User: The target is the divalent-cation tolerance protein CutA from Nitrosomonas sp., and the binder is an antibody Fv. Both sequences follow, and residues are numbered sequentially along each chain.

Target sequence: MIETMLVITNFPDKKSALTFAQALIDKRLAACVNIMNGCTSVYRWQNNTEIADEIPIFVKTQPAHYQQVEELIVAMHPYELPEVITVPITGGLSDYLQWIIEETT

Starting heavy and light chains: VH: EVQLVQSGAEVKKPGESLKISCQAFGYDSDYSFNEWIRQMPGQGLEWIGLILIFIGYTNYNENFKGQATLSADKSSSTAYLQWSSLKASDTAMYFCARDLSESTYTWAPGYWGQGTMVTVSS VL: DVVMTQTPLSLPVTPGEPASISCTSGQSPRGPRYKISLHWYLQKPGQSPKLLIYKESNRFSGVPDRFSGSGSGTDFTLKISRVEAEDVGVYFCSQYLNLVSTFGQGTKLEIK

The predicted pose of the binder on its target:
């Protein structure tokens, strides 16, 4: 069983997203980082409804690296409380999942 | 009480290299950054770079890329600054600093070492 | 590259009087979720810098309450309500953005 994981975060702009993605690849903390075109986020923050445009980022990695990925997000993210959530990858093309492991080892 | 202790003063000749250390005591967090700042005599503070100690990720002032190298030894809680091919203009007090250990979300270098005086002269 | 501009560079003060130091950031992202990453330090003669105020307005442990910080937009202010002899030294602002620290030029506070 190949255990892989998707880490999801949102950055406020593409430049900071690219810098973060490159750092993950350089440290072999991710095999691939997808930087999306954008989304509109609606949320409550300190008793106010906020609307922001954000750049969703998908990080393909292994569970063993989660703490290091989280630490890099917290270190590089401009927000006080950045969005960081995980989704286990429960299946996929086995050669692709194996490639994720190889590139993060 | 958190304390950063730096290695002692050094007298160097132009062209020589430098390696200075900064050891943390009483620092409770495994997740921190360490940064290096220098101060030439009578001058202000000049940022050299930082290292995210857990990951080993480094970021440098563009003016010092190729000269400064930052590293850390997590087991001894020690950060290092290496400087290649010193010039007389590199004569300065070199400080290390670490972020506050209260929270992973506090990005304020609040703990400073005592400084390492480096004198470069022939 | 962020530039921090500090004014004044020299600040002679009569003991017991207030003092104010300004710092302007060339870039300081502000918004409801953005980190406030501006800090103030005092460097007394012959010593390392010491943290006074972090994240614009939070006094560090042991710092007297006569020190306060505030900010609006890219402009930040350190105030000393009543200057004492022990407050002599050089004051630096700094900003911490995108894994880069930037320091102001320093303000030398002196008793006149």
């Amino acid at each position: 069983m190949i255990e892989t994981m998707l880490v999801i975060t949102n950055f406020p702009d593409k430049k900071s997203a690219l810098t973060f993605a490159q750092a993950l690849i350089d440290k072999r903390l991710a095999a691939c980082v997808n930087i999306m075109n954008g989304c509109t986020s609606v949320y409550r923050w300190q008793n106010n409804t906020e609307i922001a445009d954000e750049i969703p980022i998908f990080v393909k990695t292994q569970p063993a690296h989660y703490q290091q990925v989280e630490e890099l997000i917290v270190a590089m993210h401009p927000y006080e409380l950045p969005e960081v959530i995980t989704v286990p990858i429960t299946g996929g093309l086995s050669d692709y999942l194996q490639w994720i492991i190889e590139e993060t080892t | 009480e958190v304390q950063l202790v730096q290695s002692g003063a050094e007298v160097k000749k132009p062209g020589e290299s430098l390696k200075i250390s900064c050891q943390a005591f009483g620092y409770d967090s495994d997740y921190s950054f360490n940064e290096w700042i220098r101060q030439m005599p009578g001058q202000g503070l000049e940022w050299i770079g930082l290292i995210l100690i857990f990951i080993g990720y480094t970021n440098y002032n563009e003016n010092f890329k190729g000269q400064a190298t930052l590293s850390a030894d997590k087991s001894s809680s020690t950060a290092y600054l290496q400087w290649s091919s010193l010039k007389a203009s590199d004569t300065a007090m070199y400080f290390c600093a670490r972020d506050l250990s209260e929270s992973t979300y506090t990005w304020a270098p609040g703990y400073w070492g005592q400084g390492t005086m480096v004198t470069v002269s022939s | 590259d962020v530039v921090m501009t500090q004014t004044p560079l020299s600040l002679p003060v009569t003991p017991g009087e207030p003092a104010s130091i300004s710092c302007t950031s060339g870039q300081s992202p502000r918004g409801p979720r953005y980190k406030i990453s501006l800090h103030w330090y005092l460097q007394k003669p012959g010593q390392s810098p010491k943290l006074l105020i972090y994240k614009e307005s939070n006094r560090f442990s042991g710092v007297p309450d006569r020190f306060s910080g505030s900010g609006s937009g890219t402009d930040f202010t350190l105030k000393i309500s009543r200057v004492e002899a022990e407050d002599v030294g050089v004051y630096f602002c700094s900003q911490y953005l995108n894994l880069v620290s930037t320091f102001g030029q320093g303000t030398k506070l002196e008793i006149k």

The structures and the rankings of better or worse binding are all computed, and no experiment stands behind them.

Take a variant of this starting design with two heavy-chain mutations, Y57L in CDR-H2 and W107F in CDR-H3. How does it fare?

Model: It ranks better than the start and becomes the incumbent, so heavy Leu57 and Phe107 are carried forward. Heavy Tyr57 lies against target Ala23 and Lys27, on a helix; Leu57 keeps only the Lys27 contact. Heavy Trp107 rests on target Val74 and Ala75, on another helix, and Phe107 touches the same two residues. Nearby, heavy Ile55 loses its backbone hydrogen bond to target Lys27. The contacts therefore don't explain the gain, and the pair can't be split. What they do show is that a smaller aromatic ring still covers Val74 and Ala75.

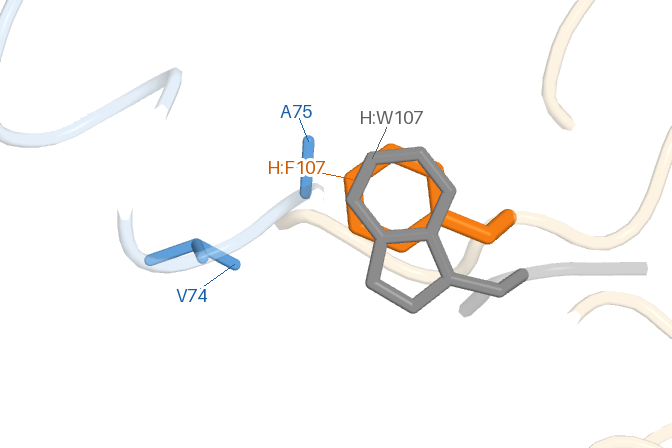
Heavy W107F beside target Val74 and Ala75, with the old side chain in gray, the new one in orange and the target in blue. Each close-up shows one of several predicted models, with close polar atoms joined by dashes; only those that persist from model to model count as bonds in the text.

User: Now add G56V in CDR-H2 and Y105V in CDR-H3, both on the heavy chain.

Model: This variant is predicted to weaken binding, so the incumbent stays. Heavy Gly56 makes a backbone hydrogen bond to target Lys27, and Val56 keeps it, as a bond from the main chain can survive a side-chain change. Heavy Tyr105 packs against target Glu71 and Val74, while Val105 reaches only Val74. Valine is much smaller than tyrosine, so it probably covers less of the helix, though the mutation at 56 may share the blame.

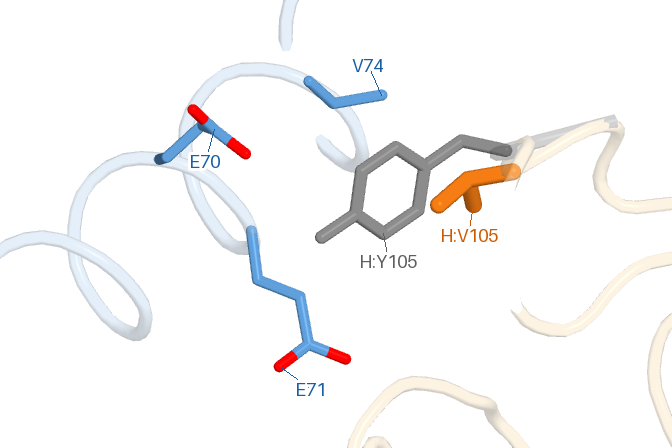
Heavy Y105V near target Glu70, Glu71 and Val74.

User: What about two light-chain mutations on the incumbent, Y34M in CDR-L1 and Y96T in CDR-L3?

Model: They are predicted to impair binding together, and neither is kept. Light Tyr34 sits against target Pro12, Pro78 and Tyr79, all in loops; Met34 still touches Pro78 and Tyr79 but leaves Pro12. Light Tyr96 uses its side chain to hydrogen-bond the backbone of target Ala75, and Thr96 has no lasting contact with the target. Threonine is polar too, but shorter, so it may simply fail to reach. Other contacts shift as well: heavy Tyr105 gains a hydrogen bond to target Glu71, while light Pro32 loses its backbone bond to target Trp45. The variant doesn't show which mutation costs more.

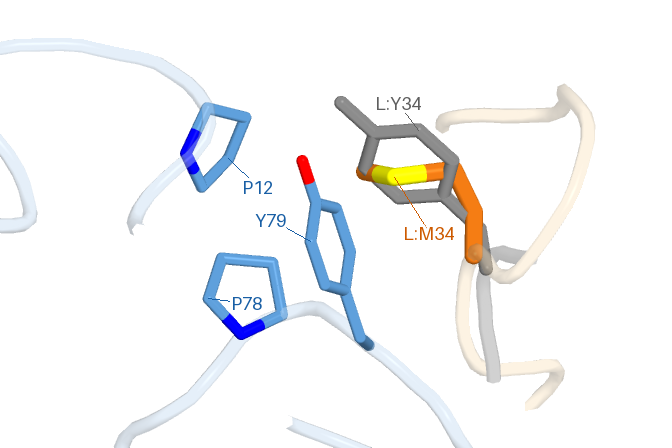
Light Y34M beside target Pro12, Pro78 and Tyr79.

User: Next is a single mutation, L57G, at the heavy CDR-H2 position that changed earlier.

Model: It ranks far worse than the incumbent, and Leu57 stays. Leu57 packs on target Lys27, where it can lie along the carbon chain of the lysine. Glycine has no side chain, and Gly57 is left with only a marginal contact there. The neighboring heavy Gly56 also loses its backbone hydrogen bond to Lys27. Because this mutation is tested alone, the predicted loss belongs to it, and the likely reason is the missing hydrophobic side chain.

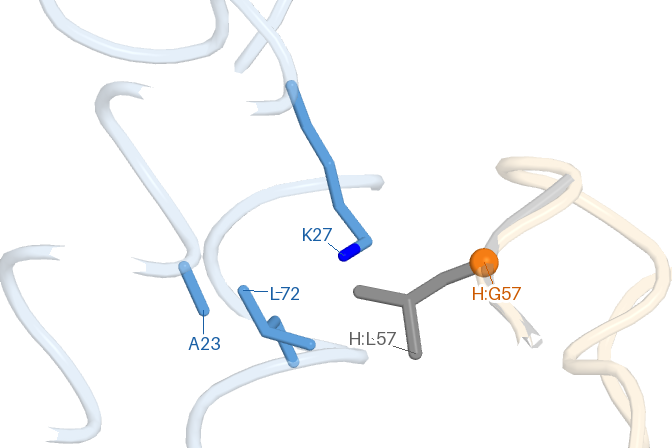
Heavy L57G near target Ala23, Lys27 and Leu72.

User: Suppose the incumbent takes L52V in heavy CDR-H2 and P32W in light CDR-L1.

Model: That pair is expected to be a much weaker binder, and the incumbent is unchanged. Before the mutations, heavy Leu52 packs on target Ala75, while light Pro32 touches target Glu50 and makes a backbone hydrogen bond to target Trp45. For the variant, the model finds no placement reliable enough to read contacts from. The cause thus stays open: one mutation trims a hydrophobic side chain, the other puts a large aromatic one in place of a compact proline, and either could matter.

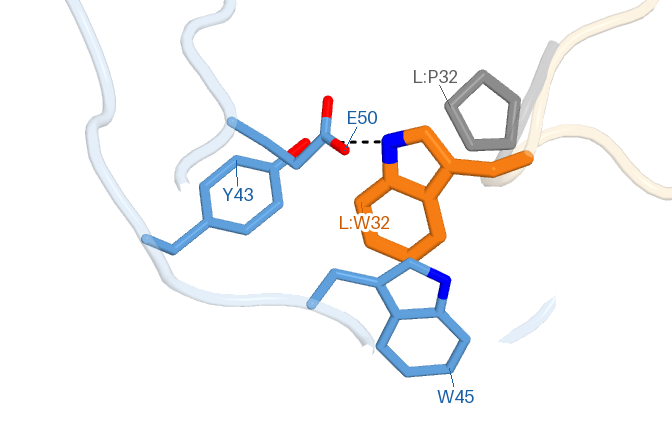
Light P32W near target Tyr43, Trp45 and Glu50.

User: And I36N alone, in light CDR-L1?

Model: No real change is predicted: the variant ranks level with the incumbent, which is retained. Light Ile36 lies at the margin of the interface, with only a slight contact to target Glu80, and Asn36 is placed much the same way. Swapping a hydrophobic side chain for a polar one probably matters little here because the target hardly meets it.

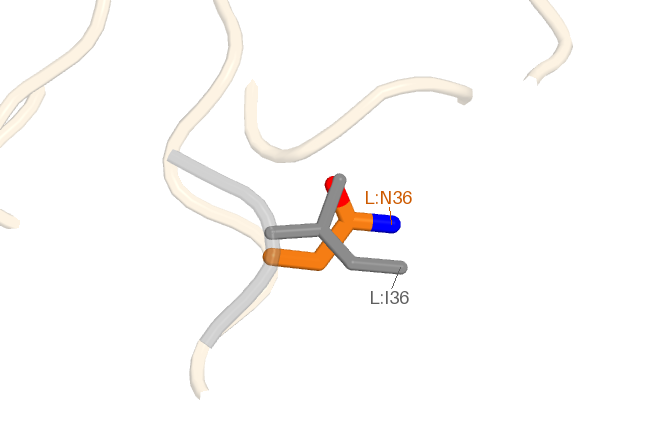
Light I36N, with no target residue close enough to be drawn.

User: Try F107Y in heavy CDR-H3 together with L99P in light CDR-L3.

Model: Predicted binding is greatly weakened, and both mutations are dropped. In the incumbent, heavy Phe107 packs on target Val74 and Ala75, and light Leu99 packs on target Met76, just beyond them. The variant gives no trustworthy pose, so its new contacts can't be described. Tyrosine adds a polar hydroxyl to a ring that sits on hydrophobic residues, and proline stiffens the loop that carries it; the prediction doesn't tell which is at fault.

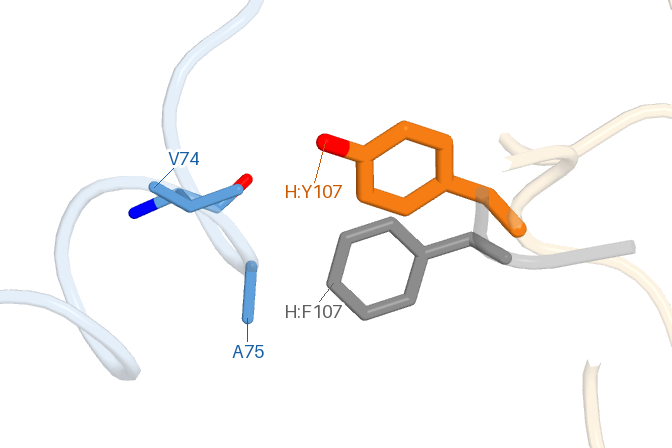
Heavy F107Y beside target Val74 and Ala75, with the variant laid onto the earlier design's pose.

User: How does the incumbent respond to L52W in heavy CDR-H2 with I36R in light CDR-L1?

Model: It responds badly, ranking far worse, and is kept without them. Heavy Leu52 sits on target Ala75, but Trp52 packs on Gln68, Glu71 and Leu72 of the same helix instead. Its neighbors give ground: heavy Phe54 loses target Gln67, and heavy Ile55 loses Gln68 and Glu71. On the light chain, Arg36 gains a backbone hydrogen bond to target Glu80. The bulk of tryptophan may be crowding the other CDR-H2 side chains off the helix, though Arg36 can't be cleared, since only asparagine has been tried there alone.

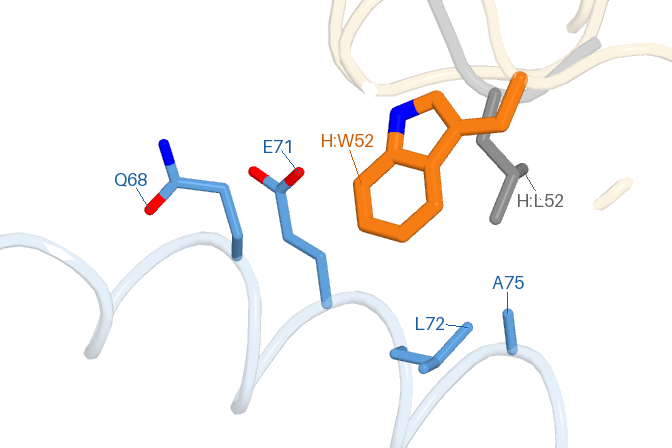
Heavy L52W near target Gln68, Glu71, Leu72 and Ala75.

User: Here is another pair: G56Q in heavy CDR-H2 and L99Y in light CDR-L3.

Model: A large loss of binding is predicted, so neither is adopted. The direct contacts look intact: heavy Gln56 keeps the backbone hydrogen bond to target Lys27 that Gly56 makes, and light Tyr99 still packs on target Met76 as Leu99 does. The visible change is at heavy Ile55, which stops packing on Lys27 and Glu71 while gaining a backbone hydrogen bond to Lys27. Both new side chains are larger than the old, and the added bulk may disturb the fit, but the contacts alone don't account for so large a drop.

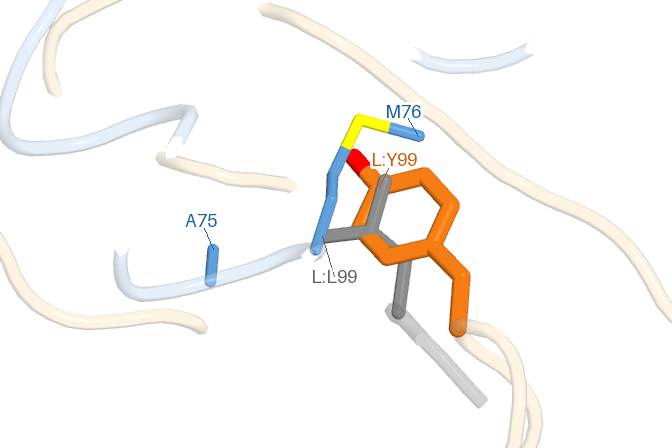
Light L99Y beside target Ala75 and Met76.

User: Then R33K in light CDR-L1, paired with Y96A in light CDR-L3.

Model: This variant ranks far worse, and the incumbent holds. Light Arg33 is a busy residue: it forms a salt bridge with target Glu54, hydrogen-bonds Tyr43, packs on Tyr43, Trp45 and Tyr79, and shares a backbone-to-backbone bond with Glu80. Lys33 keeps all of these in the model, being positively charged too. Light Tyr96, however, loses its side-chain hydrogen bond to the backbone of target Ala75, because alanine has no polar group to make one. That is a plausible source of the loss, but the pairing leaves lysine's share unknown.

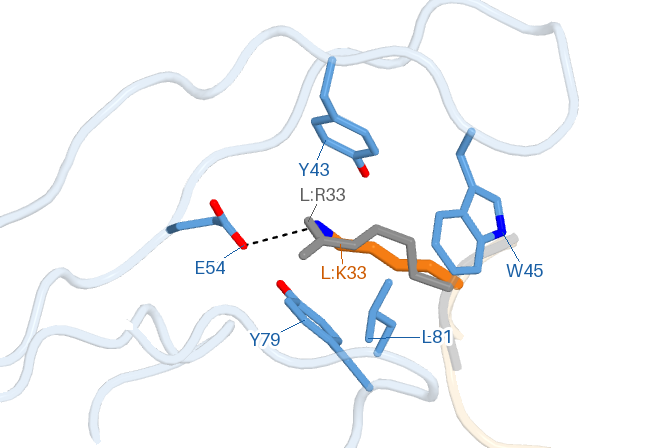
Light R33K near target Tyr43, Trp45, Glu54, Tyr79 and Leu81.

User: Consider Y105R in heavy CDR-H3 with N98E in light CDR-L3.

Model: The pair is predicted to improve binding and becomes the new incumbent, carrying heavy Arg105 and light Glu98 forward. Heavy Tyr105 packs on target Glu71 and Val74; Arg105 keeps Val74 but not Glu71. Light Asn98 has only a fleeting contact with target Ala75 and Met76, whereas Glu98 packs on Met76 and Pro78. Glutamate is slightly longer than asparagine, which may help it reach them. Light Pro32 gives up its contact with target Glu50. No variant here separates the two mutations, so the gain belongs to the pair.

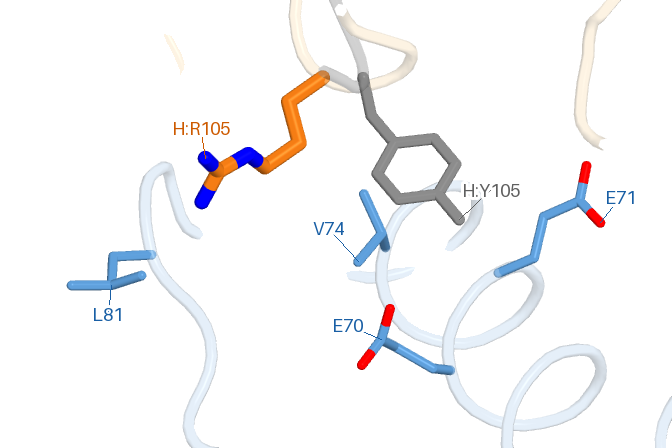
Heavy Y105R near target Glu70, Glu71, Val74 and Leu81.

User: With that incumbent, what do F107I in heavy CDR-H3 and Y96H in light CDR-L3 do?

Model: They make it an expected weaker binder, and both are rejected. Heavy Phe107 packs on target Val74 and Ala75, but Ile107 holds no lasting contact with the target. Light His96 likewise loses the side-chain hydrogen bond that Tyr96 makes to the backbone of Ala75. Heavy Leu52 and light Leu99 also come away from Ala75, while heavy Arg105 gains a side-chain hydrogen bond to the backbone of target Glu80. Isoleucine is still hydrophobic, so the problem may be lost contact around Ala75 rather than polarity, with the two mutations inseparable.

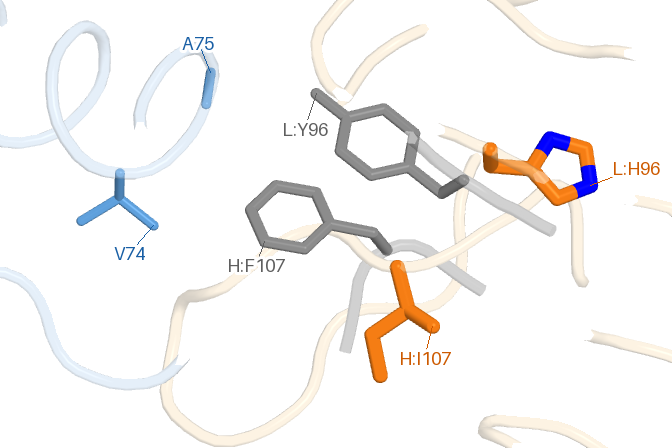
Heavy F107I and light Y96H near target Val74 and Ala75.

User: What if light Lys35 in CDR-L1 becomes histidine, K35H, and the new light Glu98 becomes tryptophan, E98W?

Model: The variant ranks worse, so Lys35 and Glu98 remain. The side chain of light Lys35 hydrogen-bonds the backbone of target Val74 and His77, and its own backbone pairs with Pro78. His35 keeps the His77 and Pro78 bonds but loses the one to Val74. Trp98 actually spreads wider than Glu98, adding target Phe11 and Ser16 to Met76 and Pro78. More contact doesn't bring a better rank here; histidine's shorter reach may be part of the reason, though the tryptophan could be too.

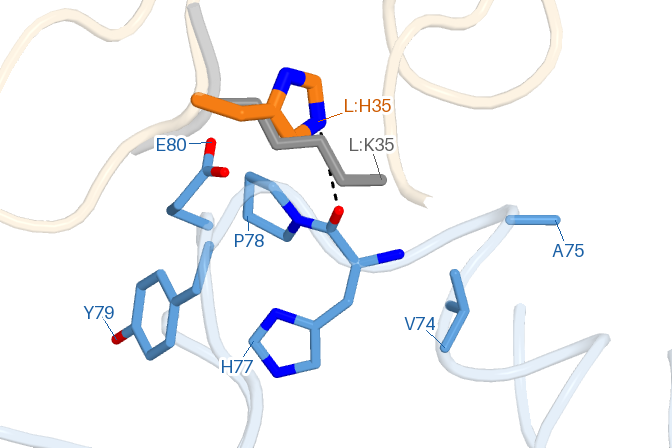
Light K35H near target Val74, Ala75, His77, Pro78, Tyr79 and Glu80.

User: Now P32Y in light CDR-L1 and L99W in light CDR-L3.

Model: Binding is predicted to be strongly impaired, and the incumbent stands. Light Tyr32 preserves the backbone hydrogen bond to target Trp45 that Pro32 makes. Light Leu99 packs on target Ala75 and Met76, but Trp99 keeps only Met76, and its neighbor Glu98 loses Met76. A side chain as large as tryptophan may not fit this spot well, although tyrosine at 32 also adds bulk and can't be ruled out.

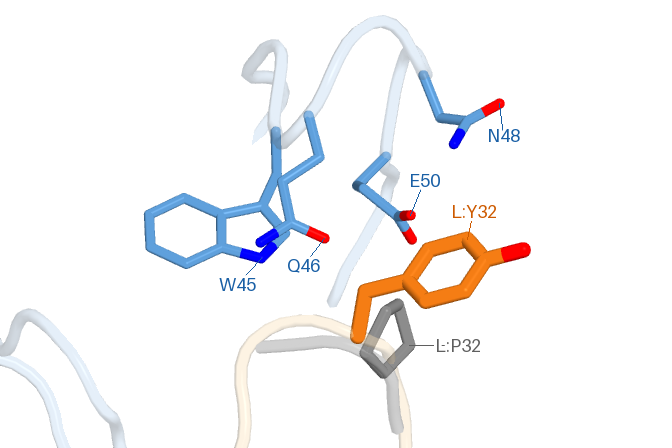
Light P32Y near target Trp45, Gln46, Asn48 and Glu50.

User: On the heavy chain, how about Y31W in CDR-H1 with L57D in CDR-H2?

Model: Together they are expected to give a weaker binder, and neither is kept. Heavy Tyr31 packs on target Gln67 and Glu71; Trp31 retains only Glu71. Heavy Leu57 has light contacts with target Ala23, Lys27 and Leu72, while Asp57 packs on Lys27 alone, and heavy Ile55 lets go of Lys27. An acidic residue beside a lysine sounds favorable, yet it doesn't rescue the variant. Aspartate lacks leucine's hydrophobic surface, which may count for more, but the tryptophan is a possible cause as well.

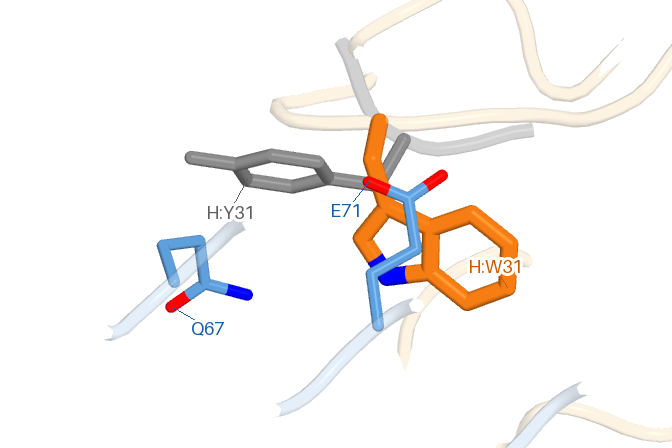
Heavy Y31W beside target Gln67 and Glu71.

User: Heavy Phe107 again, this time alone: F107L.

Model: The two rank about equal, so the incumbent keeps Phe107. Phenylalanine packs on target Val74 and Ala75; Leu107 holds Val74 and drops Ala75. Leucine is also a sizable hydrophobic side chain, which is probably why it serves nearly as well. The aromatic ring therefore doesn't appear essential at this position.

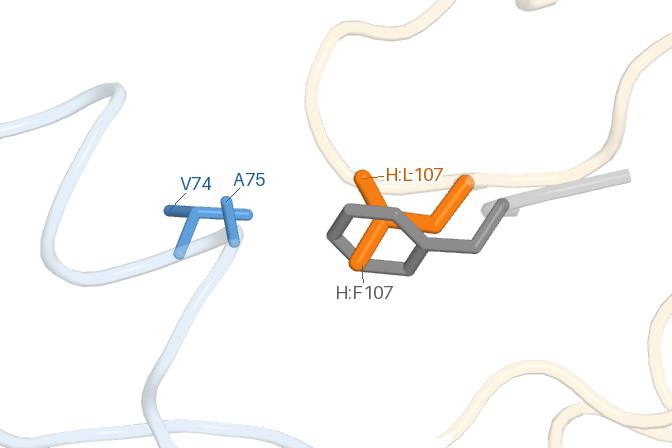
Heavy F107L beside target Val74 and Ala75.

User: And E102I alone, also in heavy CDR-H3?

Model: This one is predicted to strengthen binding, and heavy Ile102 joins the incumbent. Glu102 has no lasting contact with the target, whereas Ile102 packs on target Glu71 and Val74. Around it, heavy Leu52 moves its contact from Ala75 to Glu71, and heavy Arg105 gains a side-chain hydrogen bond to the backbone of Glu80. The mutation stands alone, so the predicted gain is its own. A likely reason is that a hydrophobic side chain suits Val74 better than a charged one.

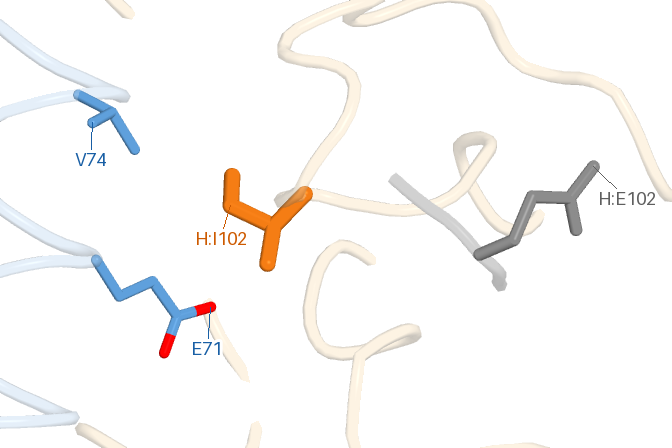
Heavy E102I near target Glu71 and Val74, with the old binder laid onto the new pose.

User: What does S29F in heavy CDR-H1 do to that design?

Model: It ranks worse, and Ser29 is retained. Neither Ser29 nor Phe29 has a lasting contact with the target, so nothing at the position itself explains the result. Changes appear elsewhere: heavy Phe54 gains target Gln67 and a backbone hydrogen bond to Gln68, while heavy Ile102 loses Val74 and light Glu98 loses Pro78. A large aromatic in place of a small serine may shift the binder slightly, at the expense of those two contacts.

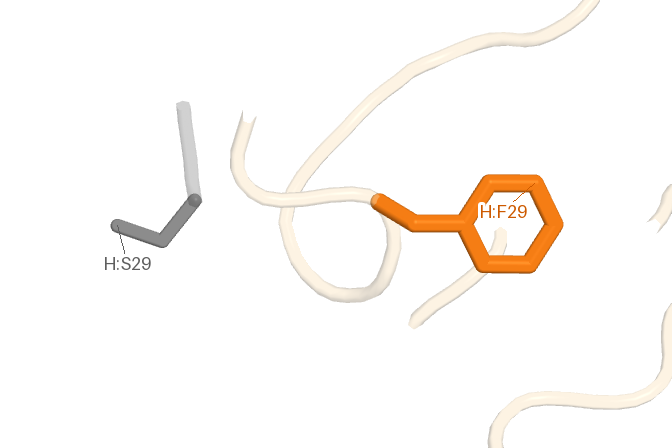
Heavy S29F, with no target residue close enough to be drawn and the old binder laid onto the new pose.

User: Which design is the best overall, and what does it say about binding this target?

Model: The best is the incumbent with heavy Leu57, Ile102, Arg105 and Phe107 and light Glu98. It ranks far better than the start, and its predicted interface is a confident one.

Final heavy and light chains: VH: EVQLVQSGAEVKKPGESLKISCQAFGYDSDYSFNEWIRQMPGQGLEWIGLILIFIGLTNYNENFKGQATLSADKSSSTAYLQWSSLKASDTAMYFCARDLSISTRTFAPGYWGQGTMVTVSS VL: DVVMTQTPLSLPVTPGEPASISCTSGQSPRGPRYKISLHWYLQKPGQSPKLLIYKESNRFSGVPDRFSGSGSGTDFTLKISRVEAEDVGVYFCSQYLELVSTFGQGTKLEIK

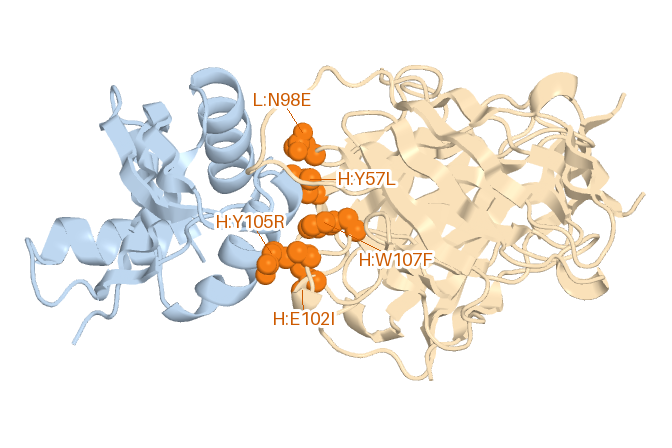
The whole final complex, with the target in pale blue, the binder in pale orange and the side chains that differ from the start as orange spheres.

The predictions favor a binder that covers the target helix from Gln68 to Met76 with hydrophobic side chains and grips the neighboring loop and strands with polar and charged ones.

On the heavy chain, position 57 wants a hydrophobic side chain: glycine alone is very costly, and aspartate does poorly in company. Position 102 favors isoleucine over glutamate beside Val74. Position 107 accepts phenylalanine or leucine; isoleucine and tyrosine appear only in weaker pairs. At 105, arginine belongs to an improving pair and valine to a weaker one. Leucine is the safe choice at 52, since valine and tryptophan both come in pairs that rank far worse.

On the light chain, keep Arg33 for Glu54 and the aromatic residues around it, and Lys35 for the backbone of Val74 and His77. Keep Tyr96 as well: threonine, alanine and histidine all lose its bond to Ala75, and every variant carrying one ranks worse, though always with a partner mutation. Compact residues look best at Pro32 and Leu99, where each larger aromatic tried sits in a much weaker pair. Glu98 is favored, but only as part of its pair.

Avoid bulk that displaces neighbors, even when it adds contacts, and don't expect much from light position 36, where asparagine changes nothing.